Scientist: The target is a DUF2267 domain-containing protein from Candidatus Gottesmanbacteria, possibly just one domain of it. Its sequence is: MEEKLRAIVTKIEASTLKDADKEELYATISEGLQATVWPVLLKYMPKEELEFLAADPKSRVTVESYAKLIEDTIKDGVALKEIEGLMNKVLEEVDKALIQEGMK

The starting design, a 64-residue minibinder, is: NKIIKIIKVLLLAYIIVRLGEKNGKKEKGKKLARELIRKFILNEDEDDEEILKEFAEAAEELLQ

Here is the predicted structure of the unmutated complex.
């Protein structure tokens, strides 16, 4: 996973895409990873944190709160393993798509 | 753990993009997210507290 992600970031940064297009590509990748991983976070997150998010998630979501949710959820090795598997699949598809677009 | 670091960086980058969108700073949010991805994915020796600090600072810029 780490090596695949580093290769993807290196390809994007070395490409002839404009800066704004590189930025949009990272945003799209981040959104796709979130959409894939979020169901696993919901499945394994501590119940009290789920209740907290349901109360008023938009006004209370911060970098610190989201980082804590991720950490608390993936401390259980089961969730970590499932998320790693899903992210590897997504990163594989991203790399394949980049190669099809002519990035090497 | 490098895997946990990677998961945090990518999912926190999503939050930065979303904060930019919600605060009328979409392009700035995407720019900050790119800079943080480059920093923490291409450089291996940053600890978790530095990751959280840098993402929190980016979020503060978007909330101004």
């Amino acid at each position: 996973m780490e090596e695949k992600l580093r290769a993807i970031v290196t390809k994007i940064e070395a490409s002839t895409l404009k800066d704004a297009d590189k930025e949009e590509l990272y945003a799209t990748i981040s959104e796709g990873l979130q959409a894939t991983v979020w169901p696993v976070l919901l499945k394994y997150m501590p119940k009290e944190e789920l209740e907290f998010l349901a109360a008023d998630p938009k006004s209370r979501v911060t970098v610190e709160s989201y980082a804590k949710l991720i950490e608390d959820t993936i401390k259980d090795g089961v969730a970590l393993k499932e998320i790693e598997g899903l992210m590897n699949k997504v990163l594989e598809e991203v790399d394949k798509a980049l190669i099809q677009e002519g990035m090497k | 753990n490098k895997i946990i670091k990677i998961i945090k960086v990518l999912l926190l980058a999503y939050i930065i993009v979303r904060l930019g969108e919600k605060n009328g700073k979409k392009e700035k949010g995407k720019k900050l997210a790119r800079e943080l991805i480059r920093k923490f994915i291409l450089n291996e020796d940053e600890d978790d507290e530095e990751i959280l600090k840098e993402f929190a600072e980016a979020a503060e810029e978007l909330l101004q």

What is the site like?

Colleague: Mostly helical. The binder's first helix meets hydrophobic target residues such as Leu33, Tyr66, Ile74 and Met87, while its second faces the acidic Glu13, Asp19, Glu23 and Glu24. No binder here has been made or assayed; structures and outcomes alike are computed.

Scientist: Our template, the best design so far, begins as that sequence. Would swapping it for the R38A candidate improve binding?

Colleague: No, a predicted setback. Binder Arg38, in the second helix, forms a salt bridge with target Glu13, whereas alanine only grazes target Val9. Losing that charge pair probably explains the drop.

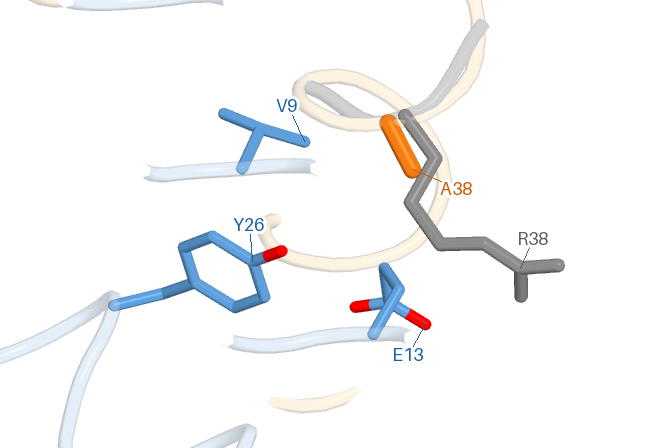
R38A near target Val9, Glu13 and Tyr26, with the old side chain gray, the new one orange and target residues blue. Here and below, any dashes link polar atoms that lie close in one sampled model; some don't hold up in repeat predictions, and the text doesn't count them.

Scientist: Does I15F strengthen or weaken the complex?

Colleague: Neither, as modelled. In the first helix, phenylalanine keeps isoleucine's contact with target Tyr66 and adds Val63, but binder Leu10 loses target Met87. The changes may offset each other.

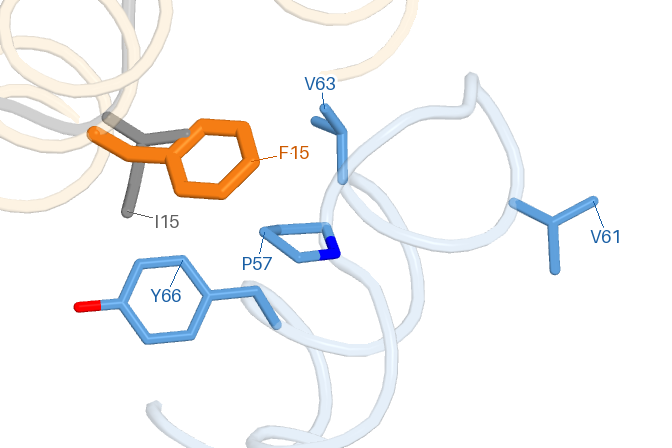
I15F beside target Val61, Val63 and Tyr66.

Scientist: I only have budget for better binders. Does K30R qualify?

Colleague: It doesn't; predicted binding is flat. Binder Lys30, in the second helix, touches target Glu23 and Ala27 and bridges to Glu24. Arginine stays against Glu24 and Ala27 without the bridge, while binder Glu27 no longer sits near the like charge of target Glu23.

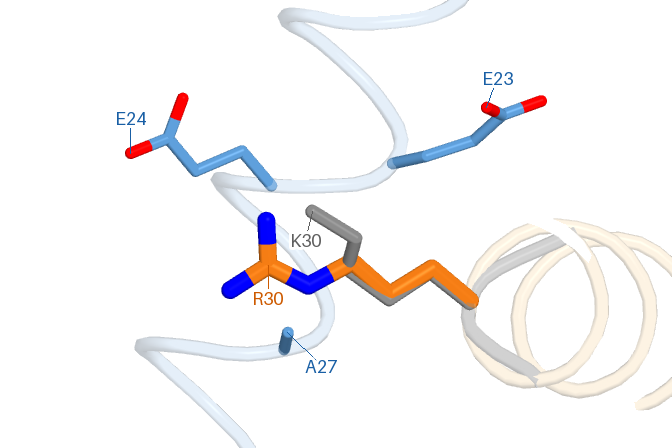
K30R facing target Glu23, Glu24 and Ala27.

Scientist: Would Y14F/R38F improve on the template?

Colleague: No, a large predicted setback, with no reliable bound structure to inspect. In the template, binder Tyr14 lies against target Ser30, Glu31 and Gln34. This pair removes its hydroxyl and the charge that pairs with target Glu13. R38A makes the lost charge a suspect, but neither edit is isolated.

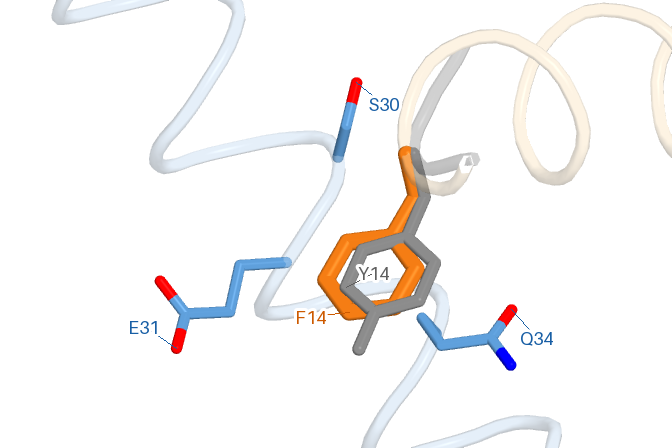
Y14F with target Ser30, Glu31 and Gln34.

Scientist: Does R34Y tighten or loosen the complex?

Colleague: It is predicted to loosen it greatly, and the binder gets no trustworthy placement. Binder Arg34 reaches from the second helix to form salt bridges with target Glu13, Asp19 and Glu23, also touching Lys22 and Tyr26. A neutral ring presumably cannot satisfy that acidic cluster.

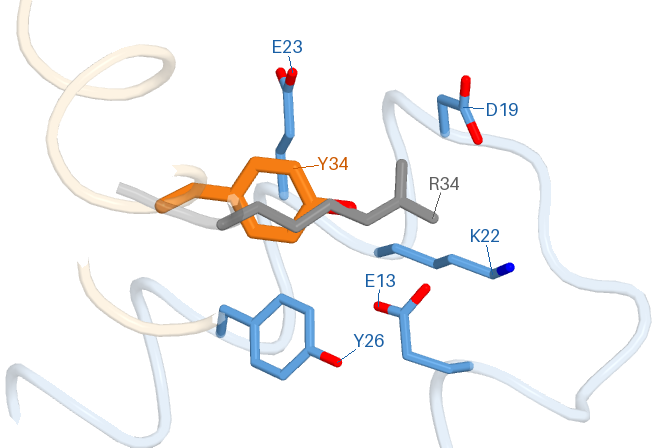
R34Y with target Glu13, Asp19, Lys22, Glu23 and Tyr26.

Scientist: Does K30R/E44P earn a place in the budget?

Colleague: No, expected binding is level. Arginine again gives up the bridge to target Glu24. In the binder's loop, proline replaces Glu44's salt bridge to target Arg6 with glancing contact at Glu2 and Arg6. Neither bridge looks essential.

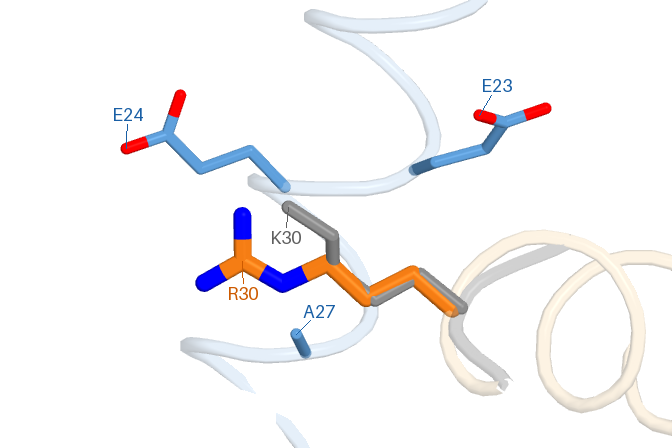
K30R near target Glu23, Glu24 and Ala27.

Scientist: Would switching to L10V/I15F help?

Colleague: Yes, a predicted improvement, and it becomes the template. In the first helix, Val10 keeps target Leu33 but gives up leucine's contacts with Leu5 and Met87. Binder Phe15 now spreads beyond target Tyr66 to Val61, Thr62 and Val63. Since I15F alone changes little, the smaller valine may let the helix settle differently, though L10V is never tried alone.

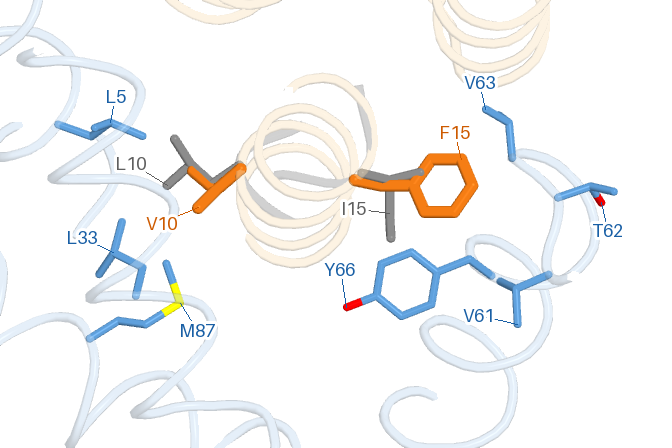
L10V and I15F among target Leu5, Leu33, Val61, Thr62, Val63, Tyr66 and Met87.

Scientist: Does I7M/I41L strengthen or weaken that complex?

Colleague: Weakens it, by prediction. Binder Met7 trades target Ile74 for Leu80 and Glu84. In the second helix, Leu41 keeps target Leu5 and gains a backbone hydrogen bond to Arg6, but loses Val9. Isoleucine's branched shape may fit better, though either edit could be responsible.

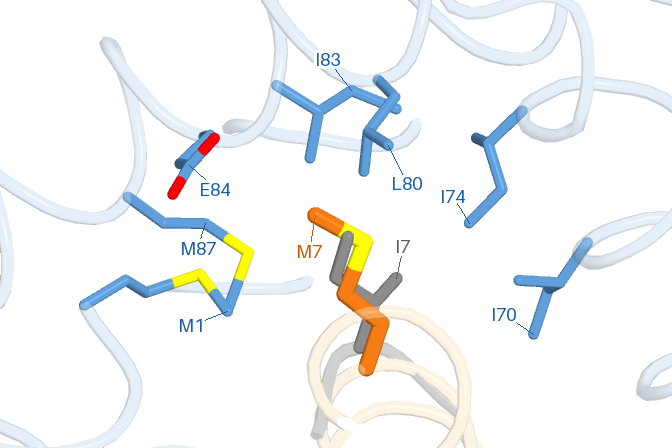
I7M among target Met1, Ile74, Leu80, Ile83, Glu84 and Met87.

Scientist: Is F15Q/L52I worth funding?

Colleague: No, computed binding holds steady. Of the ring's target contacts, Gln15 retains only Tyr66. In the binder's third helix, Ile52 keeps target Glu64 and exchanges Val63 for Ala67. The ring seems dispensable, unless the other edit compensates.

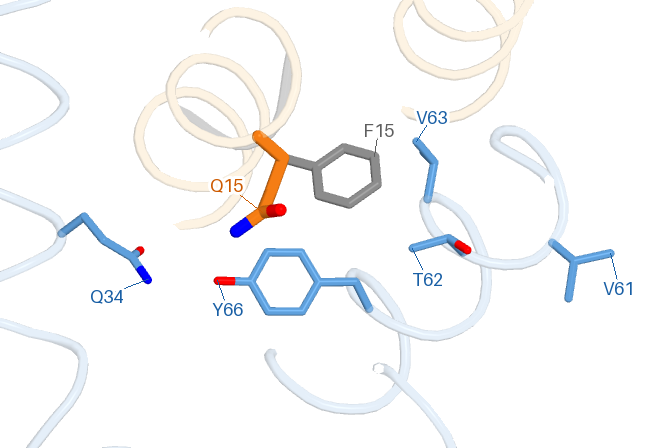
F15Q near target Val61, Thr62, Val63 and Tyr66.

Scientist: Would L12I make a better template?

Colleague: No, it is a predicted step back. Binder Leu12, in the first helix, touches target Val63, and isoleucine adds Tyr66 and Ala67. The contacts don't explain the loss, though branching next to the backbone generally suits a helix less well.

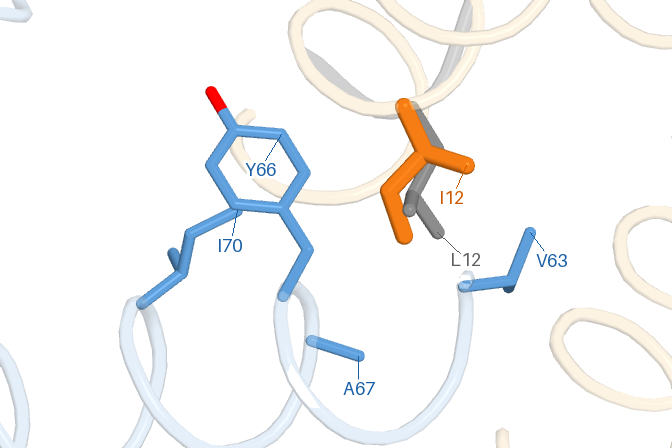
L12I beside target Val63, Tyr66 and Ala67.

Scientist: Which way does K31R move the complex?

Colleague: Neither way, in the prediction. Both side chains extend from the second helix to rest against target Glu23, preserving charge and contact.

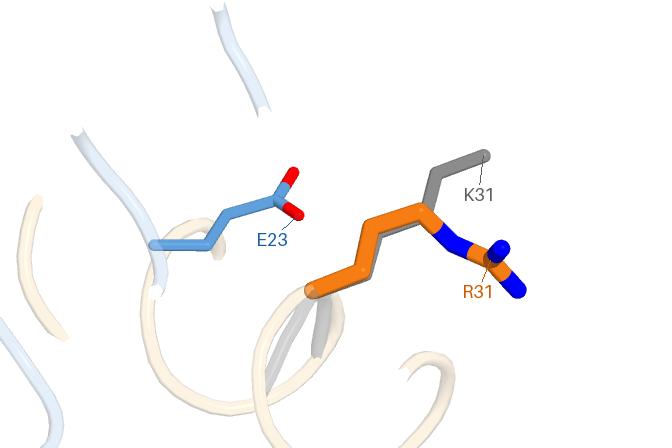
K31R beside target Glu23.

Scientist: Does K30R make the cut on the current template?

Colleague: It doesn't; modelled binding is about the same. Arginine still touches target Glu24 and Ala27 but lacks lysine's salt bridge to Glu24, which again seems to matter little.

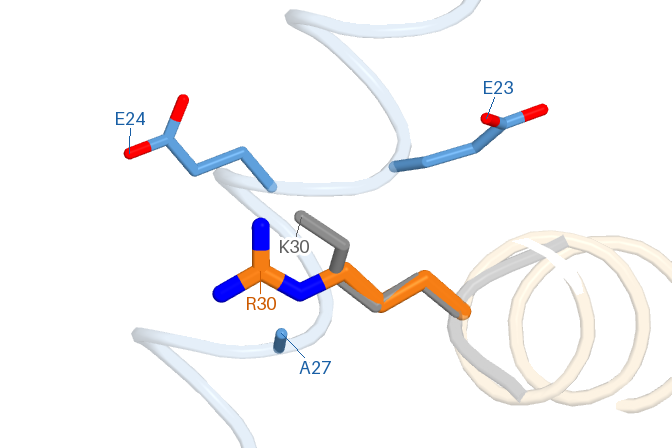
K30R alongside target Glu23, Glu24 and Ala27.

Scientist: Would moving to L11I be an upgrade?

Colleague: No, a predicted setback. Binder Leu11, midway along the first helix, nestles against target Gln34, Val37, Tyr66 and Ile70. Isoleucine loses Tyr66. Binder Ile7 also loses target Met1 and Met87, and binder Phe15 loses target Val61, suggesting that the altered branching disturbs the whole helix's seating.

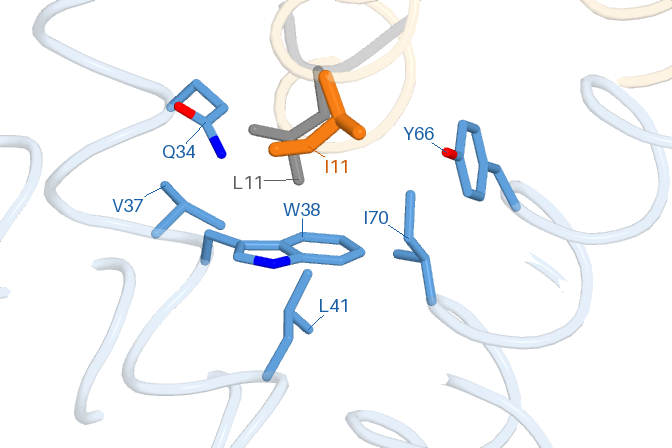
L11I among target Gln34, Val37, Tyr66 and Ile70.

Scientist: Is the complex stronger or weaker with K8I?

Colleague: Neither, as computed. In this template binder Lys8 only skims target Ala67, Ile70 and Glu71, and so does isoleucine. A hydrophobic side chain apparently finds little to bury there.

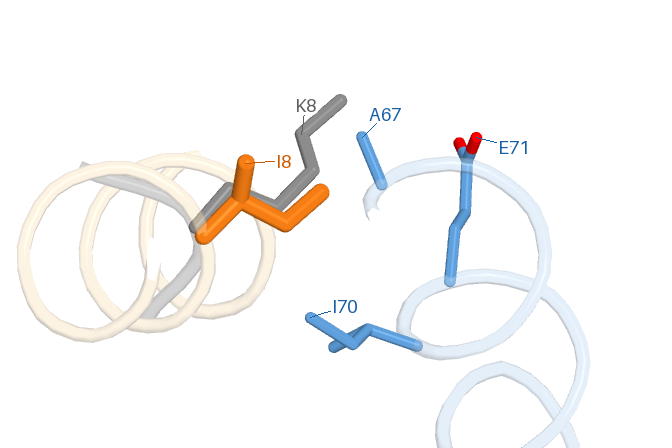
K8I near target Ala67, Ile70 and Glu71.

Scientist: Does I4L/R38K justify the expense?

Colleague: No, predicted binding is flat. Early in the first helix, Leu4 keeps target Ile74 and trades Leu80 for Glu71. Binder Lys38 preserves the salt bridge to target Glu13. Set beside R38A, that suggests positive charge matters more than arginine itself.

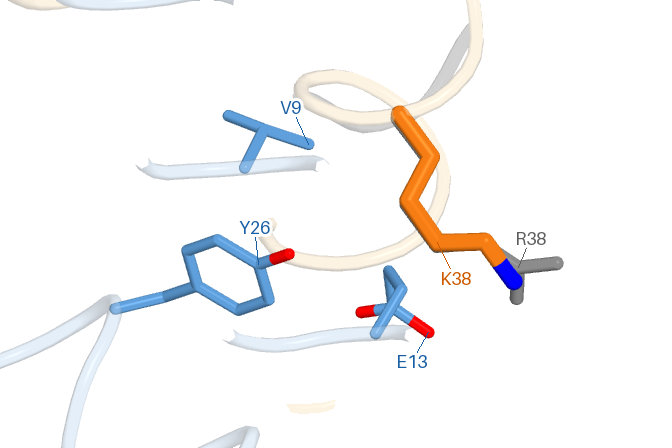
R38K near target Val9, Glu13 and Tyr26.

Scientist: Would replacing the template with Y14A improve things?

Colleague: Yes, a predicted improvement, so it is carried forward. Alanine keeps target Ser30 and Gln34 while dropping tyrosine's contact with Glu31. Binder Val10 gains target Met87, although binder Glu21 comes near the like charge of target Glu31. Perhaps removing a bulky ring lets the first helix sit more snugly.

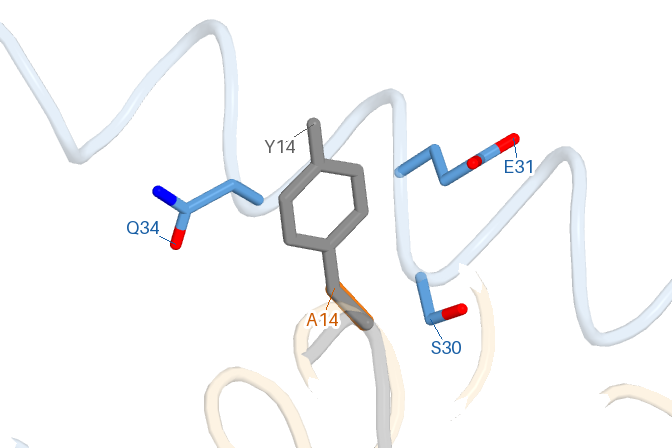
Y14A opposite target Ser30, Glu31 and Gln34.

Scientist: Does I4M strengthen or weaken this complex?

Colleague: It is expected to do neither. Methionine retains isoleucine's contacts with target Ile74 and Leu80 and adds Lys75. The position seems to accept various hydrophobic shapes.

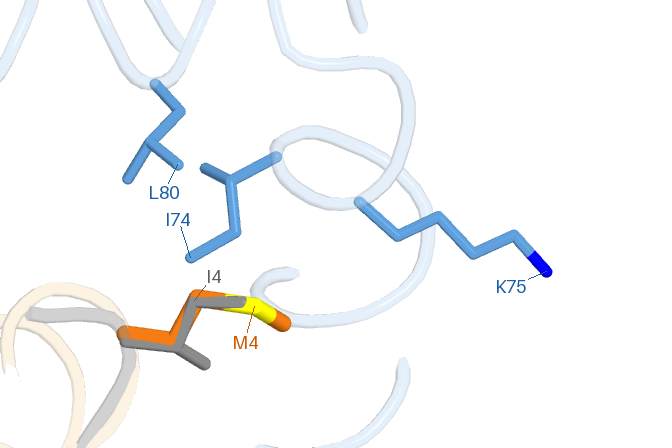
I4M beside target Ile74, Lys75 and Leu80.

Scientist: Does E27S qualify for the budget?

Colleague: It doesn't; predicted binding stays level. Neither glutamate nor serine at this second-helix position makes lasting contact with the target, so there is probably little to gain.

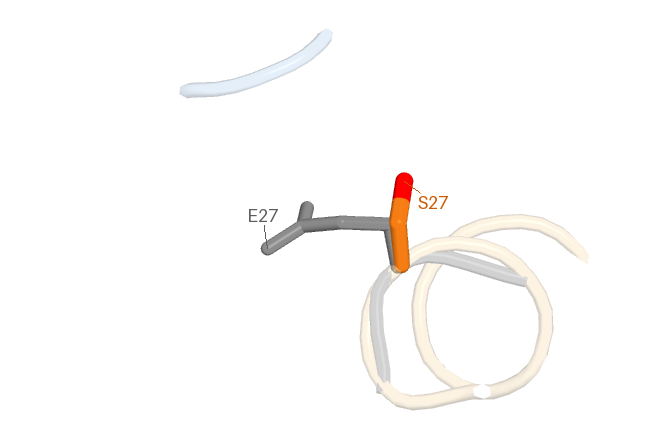
E27S, with no target residue close enough to be drawn.

Scientist: Would K2R/L19M be an advance on the template?

Colleague: No, a predicted setback. Binder Lys2 touches target Glu2; arginine adds a salt bridge there but approaches the positive target Arg6. Binder position 19 stays clear of the target with either residue. Elsewhere, binder Arg38 loses its bridge to target Glu13, and contacts with target Thr62 and Glu23 disappear. Those losses may outweigh the new bridge, but neither edit can be singled out.

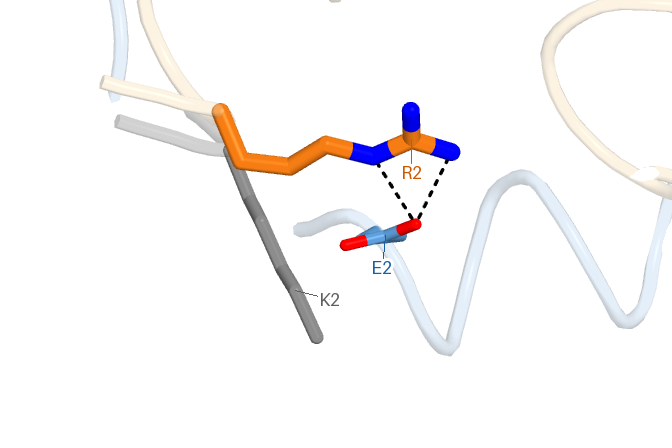
K2R beside target Glu2.

Scientist: Which design comes out best overall?

Colleague: L10V/Y14A/I15F, which has a confidently modelled interface and is predicted to bind better than the start: NKIIKIIKVVLLAAFIVRLGEKNGKKEKGKKLARELIRKFILNEDEDDEEILKEFAEAAEELLQ

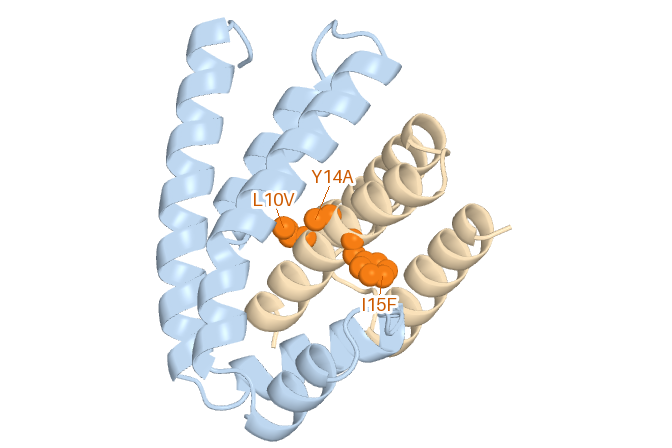
The whole final complex, with the target pale blue, the binder pale orange and side chains that differ from the start as orange spheres.

Scientist: So what does this target want from a binder?

Colleague: The predictions favor a hydrophobic first helix and positive charges on the second. On the binder, they favor Arg34 for the target's Glu13, Asp19 and Glu23 cluster, and arginine or lysine at 38 for target Glu13. They prefer leucine at binder positions 11 and 12, near target Tyr66 and Val63, and support keeping the binder's Ile7 and Ile41, though those are only changed together.

Small side chains are favored at binder position 14, facing target Ser30 and Gln34, and apparently at 10, facing target Leu33, at least alongside binder Phe15. Binder positions 4, 8, 15, 27, 30, 31, 44 and 52 tolerate the substitutions tried. The predictions argue against neutralizing 34 or 38, putting isoleucine at 11 or 12, or assuming that extra contacts mean tighter binding.